Mutating a minibinder against a FAS1-like dehydratase domain

The starting design is a 94-residue minibinder that lays helices and a strand against its target, a FAS1-like dehydratase domain-containing protein from Pseudomonadota. All structures and changes in binding here are computed predictions, unconfirmed by measurement.

Target sequence: MPINLNALGAETPWSEAVVTQDRIDALCSVLGDYNPLFLDADAAGASGNGGIVAPPTFINCFRDFKTALVLSETEVDLPLLLHGEQVIRYYKPVRPGDRILHKIKVIEAGRKQSKTYGEVSYFTVLIKLKNHDDERLVEATQLFFVRDE

Starting design: SSLEEEIREVAERARKLAEEGKEDEIVKVLKEADVEVIMQRLVHRLLSNSSTFEDMEIRYALDIEEPLSKGKLKFKVEIWFDGEEEPRVLEVDV

The binder's first strand pairs with the target strand that carries Gln86, Ile88 and Tyr90. Its third helix lies against target Leu31, Pro56 and Thr57, while its second and fourth helices reach the area around target Tyr117. Below, residues belong to the binder unless assigned to the target.

1. The first design changes isoleucine 64 to valine in the fourth helix, where isoleucine rests against target Phe145. Against the starting design, the mutation is predicted to make a better binder, and this becomes the baseline. Val64 contacts target Thr116 instead. Being one carbon smaller may let the helix settle differently.

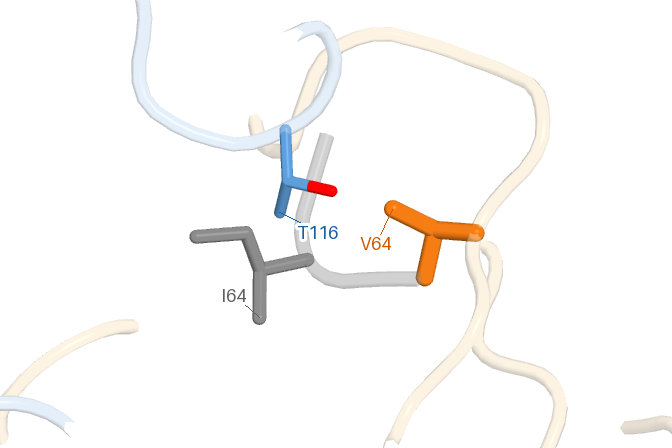
Isoleucine 64 to valine near target Thr116, with the old binder overlaid on the new pose, the old side chain gray, the new one orange and target residues blue. Only one of the repeated predictions is pictured each time, with dashes for its possible hydrogen bonds; the description keeps to bonds found in a majority of the models.

2. Valine 37 to phenylalanine enlarges a third-helix residue that grazes target Val30 and Leu31. The mutation is predicted to disfavor binding and is dropped. The ring presses on both residues, but Tyr60 loses contact with target Ile88. The added bulk may disturb the fit nearby.

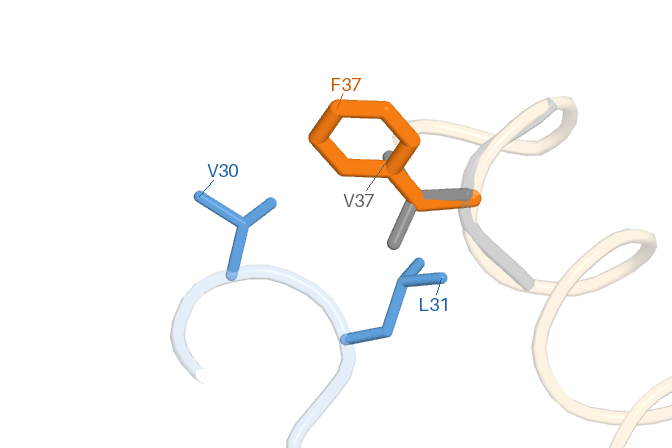
Valine 37 to phenylalanine, with target Val30 and Leu31.

3. Glutamate 36 to proline replaces a third-helix residue that forms a salt bridge with target Arg63 and leans on target His83. The modelled complex is about as tight as the baseline, which stands. Proline keeps only the histidine contact, while Arg59 gains a salt bridge to target Glu85, possibly offsetting the loss.

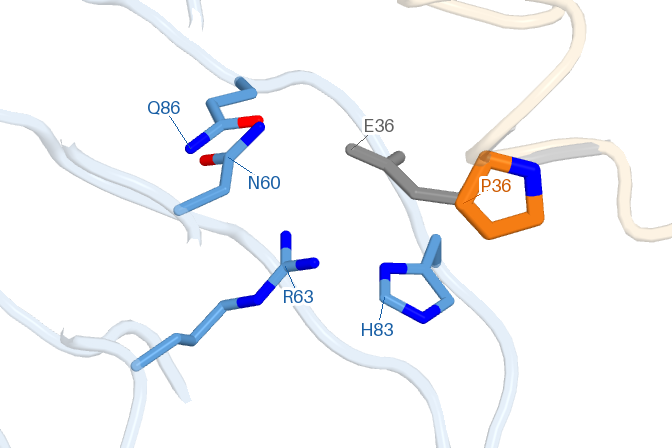
Glutamate 36 to proline, with target Asn60, Arg63, His83 and Gln86.

4. Aspartate 55 to tyrosine alters the first strand where its backbone pairs with target Tyr90. Predicted engagement wanes sharply, so aspartate stays. The backbone bond survives, but despite gains elsewhere, Asp82 loses its salt bridge to target Arg89, and Phe53 and Val64 part from target Tyr90 and Thr116, respectively. Accommodating the ring may shift the whole binder.

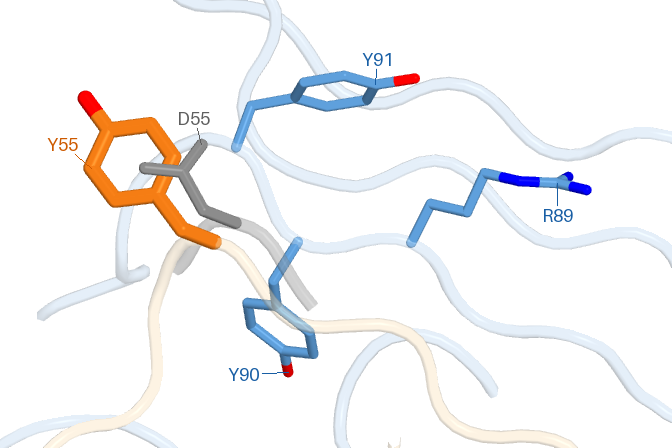
Aspartate 55 to tyrosine, with target Arg89, Tyr90 and Tyr91.

5. Glutamate 65 to valine changes a fourth-helix residue whose backbone hydrogen-bonds to target Lys115. The mutation is predicted to leave binding about the same and is not kept. Valine only brushes that lysine, and Arg59 again pairs with target Glu85. The glutamate probably contributes little.

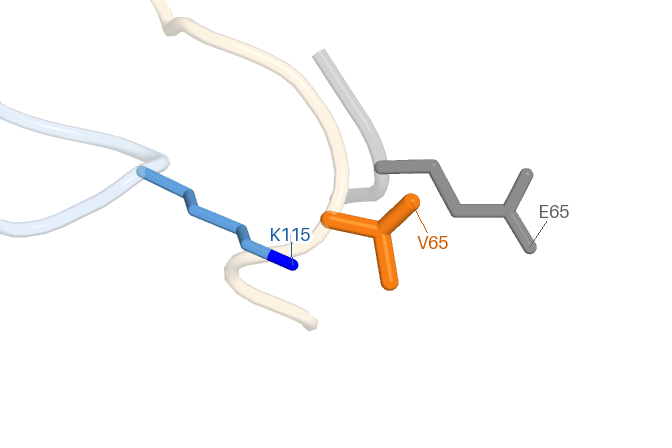
Glutamate 65 to valine, with target Lys115.

6. Glutamate 36 to tyrosine puts a ring in place of the acid contacting target Arg63 and His83. This is predicted to disfavor binding, and the baseline holds. Tyrosine hydrogen-bonds to target Asn60 and Arg63 and still meets the histidine, but Val64 and Leu68 leave target Thr116. Since proline is tolerated, bulk is a likelier cause than lost charge.

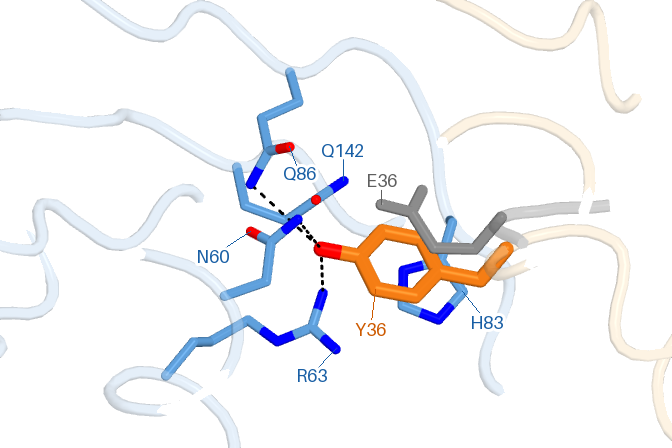
Glutamate 36 to tyrosine, with target Asn60, Arg63, His83, Gln86 and Gln142.

7. Glutamate 65 to arginine reverses the charge where the backbone bonds to target Lys115. The complex is expected to be about as tight as before, so glutamate remains. Arginine skims target Lys115 and Thr116, and the Glu66 backbone bonds to that threonine. Charge seems unimportant here.

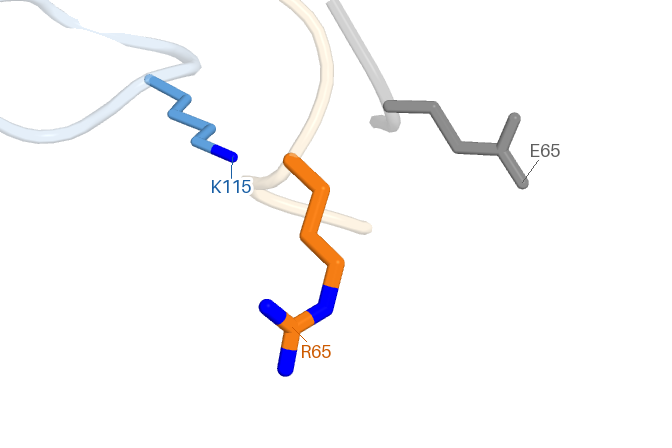
Glutamate 65 to arginine, with target Lys115.

8. Isoleucine 58 to valine shortens a first-strand residue that pairs with the backbone of target Ile88 and nestles against target Ile88 and Tyr90. Computed engagement falls steeply, and the mutation is discarded. Valine keeps the pairing and the tyrosine contact, but neither it nor Tyr60 packs against target Ile88. The missing carbon probably leaves a hydrophobic gap.

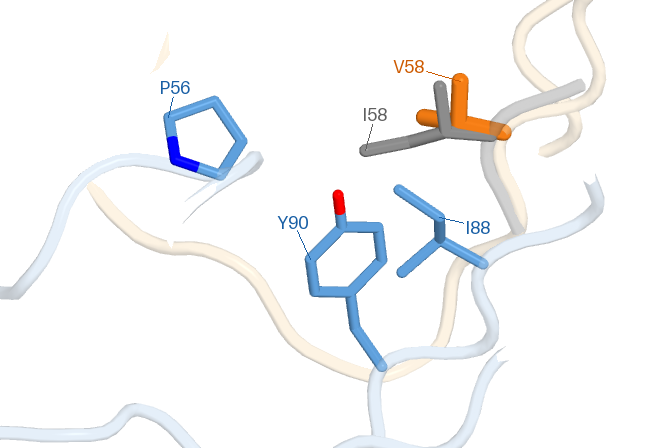
Isoleucine 58 to valine, with target Pro56, Ile88 and Tyr90.

9. Proline 67 to alanine changes a fourth-helix residue in faint contact with target Lys115 and Thr116. Against the baseline, it is predicted to give a better binder, and it joins Val64 in a new baseline. Alanine makes no lasting target contact, but Val27 and Leu30 now meet target Leu80 and Leu82, respectively, and Leu62 pairs with the backbone of target Gly84. Some packing against target Thr116 and Arg147 is lost. Proline lacks the amide hydrogen that helices use for bonding, so replacing it may relax the helix and reseat the binder.

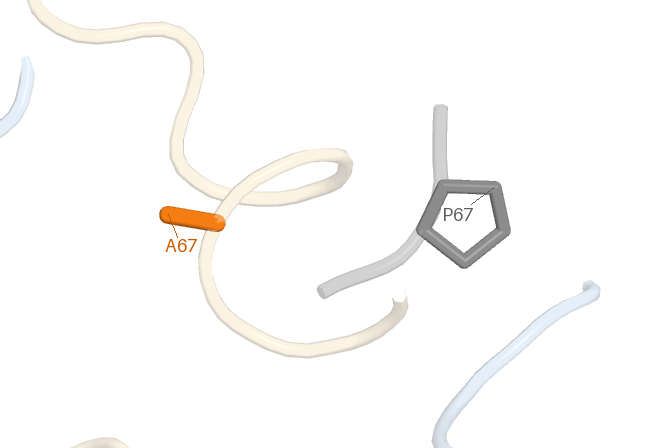
Proline 67 to alanine, with the old binder overlaid on the new pose and no target residue near enough to draw.

10. Leucine 30 to tyrosine alters the second helix where it rests on target Leu82. Its predicted influence on binding is neutral, and leucine stays. Tyrosine keeps the contact, and Leu62 moves onto target Leu82 as Val27 and Lys31 leave it. An aromatic ring apparently offers comparable nonpolar surface.

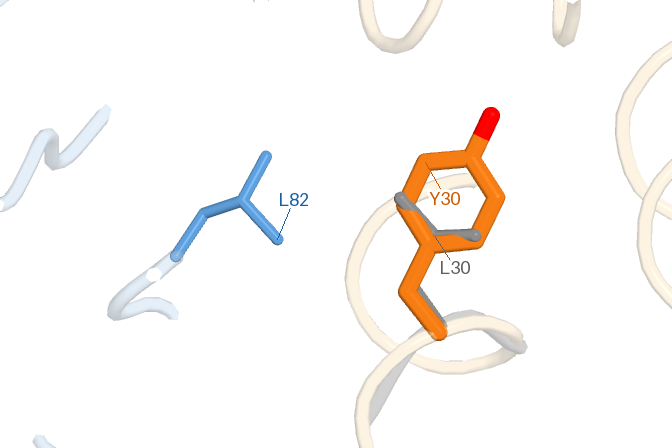
Leucine 30 to tyrosine, with target Leu82.

11. Serine 51 to aspartate adds charge to a loop whose backbone bonds to target Asn49. The modelled complex is likely no tighter or looser, so the baseline is unchanged. Phe53 slips off target Tyr90, but the backbone bond persists, presumably because it needs no particular side chain.

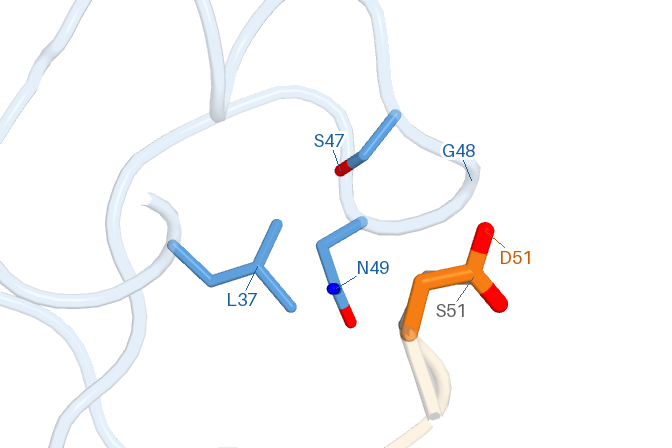
Serine 51 to aspartate, with target Leu37, Ser47, Gly48 and Asn49.

12. Leucine 30 to asparagine makes the side chain against target Leu82 polar. The mutation is predicted to disfavor binding strongly and is dropped. Asparagine still touches that leucine, but Lys31 loses its hydrogen bonds to the target backbone at Leu78 and Leu81. Given that tyrosine is tolerated, a sizable nonpolar surface here probably steadies the helix.

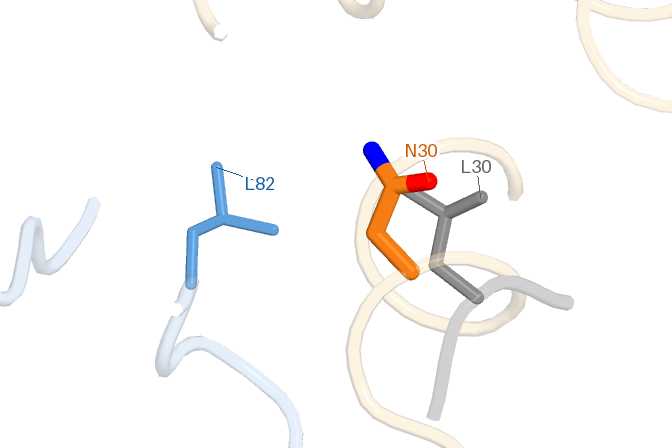
Leucine 30 to asparagine, with target Leu82.

13. Serine 48 to lysine lengthens a loop residue that just reaches target Asn35. Predicted engagement persists essentially unchanged, and serine is retained. Lysine makes the same glancing contact, suggesting a peripheral position, although His44 loses its packing against target Thr57.

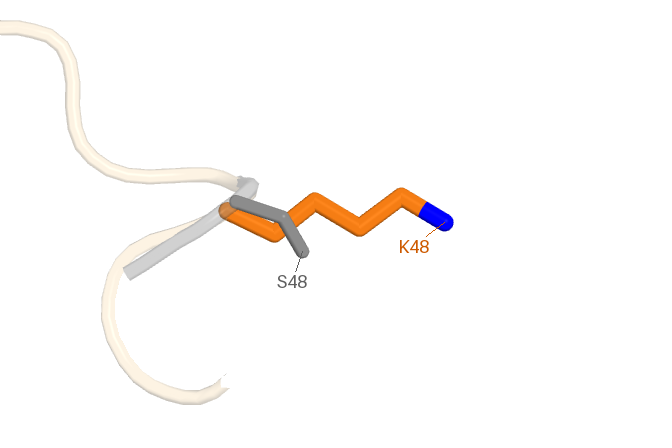
Serine 48 to lysine, with no target residue near enough to draw.

14. Phenylalanine 53 to tyrosine adds a hydroxyl to a loop residue seated among target Leu37, Phe38, Val53, Pro56 and Tyr90. The design is predicted to bind much like the baseline and is not adopted. Tyrosine keeps all these contacts, although Glu54 leaves target Lys92 and Pro93. The shared ring probably does the work.

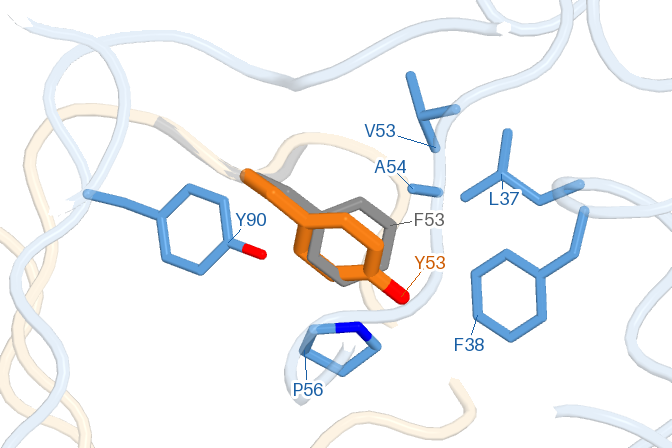
Phenylalanine 53 to tyrosine, with target Leu37, Phe38, Val53, Ala54, Pro56 and Tyr90.

15. Histidine 44 to tryptophan enlarges a third-helix residue that hydrogen-bonds to target Asp33 and Thr57 and lies against target Leu31, Pro55 and Pro56. The computed effect on binding is neutral, so histidine stays. Tryptophan also reaches target Leu27, Cys28 and Phe38 but gives up the bond to the aspartate, and Gln40 loses its bond to target Asn60. Added packing and lost polar bonds may cancel.

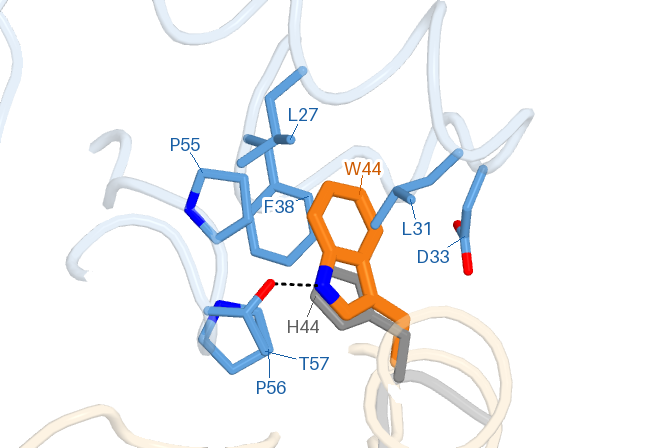
Histidine 44 to tryptophan, with target Leu27, Leu31, Asp33, Phe38, Pro55, Pro56 and Thr57.

16. Aspartate 24 to glutamate extends a second-helix acid that, in this baseline, hardly meets target Arg147. The complex is predicted to be about as tight, and the baseline stands. Glu24 gains a backbone hydrogen bond to that arginine, perhaps balanced by Lys31 losing contact with target Leu78 and Leu82.

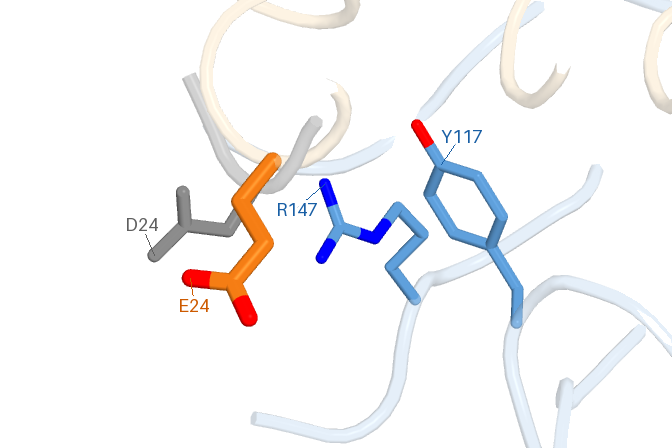
Aspartate 24 to glutamate, with target Tyr117 and Arg147.

17. Glutamate 36 to aspartate shortens the acid that bridges to target Arg63 and now also hydrogen-bonds to target His83. Modelled engagement holds steady, and the mutation is not carried forward. Aspartate keeps the salt bridge and touches the histidine without bonding, while Glu65 bonds to the backbone of target Thr116. Again, smaller residues seem to fit here.

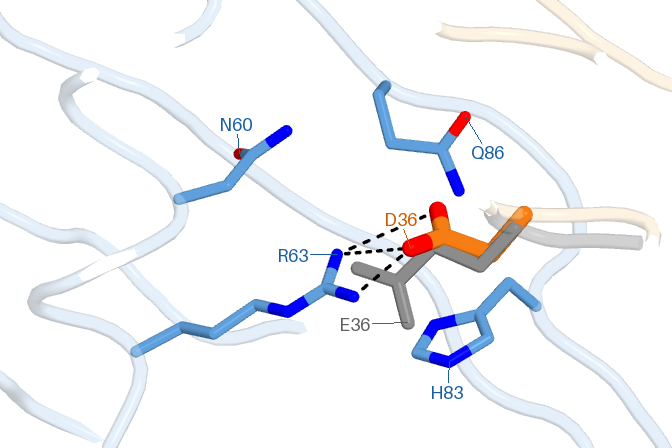
Glutamate 36 to aspartate, with target Asn60, Arg63, His83 and Gln86.

The best design combines isoleucine 64 to valine with proline 67 to alanine, and is predicted to bind far better than the starting design.

Final design: SSLEEEIREVAERARKLAEEGKEDEIVKVLKEADVEVIMQRLVHRLLSNSSTFEDMEIRYALDVEEALSKGKLKFKVEIWFDGEEEPRVLEVDV

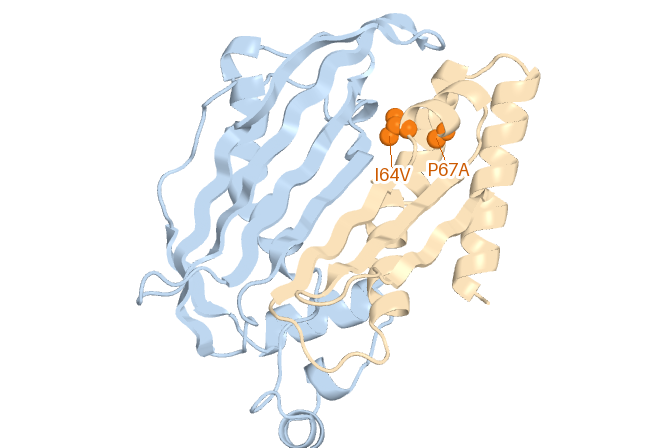
The final complex, with the target pale blue, the binder pale orange and side chains that differ from the start as orange spheres.

For this target, the predictions favor a binder strand, residues 55 to 62, paired along target Gly84 to Tyr90, with isoleucine at 58 to cover target Ile88. They favor leucine or tyrosine at 30 against target Leu82, beside a Lys31 that bonds to the target backbone. An aromatic ring at 53 fills a hydrophobic patch, while Gln40 and either histidine or tryptophan at 44 hold the area around target Thr57. In the fourth helix, valine at 64 and alanine at 67 are preferred, apparently for how they seat the binder.

Positions 24, 48, 51 and 65 tolerate the substitutions tried. The predictions argue against bulky rings at 36, 37 and 55, a shorter side chain at 58, and a small polar one at 30.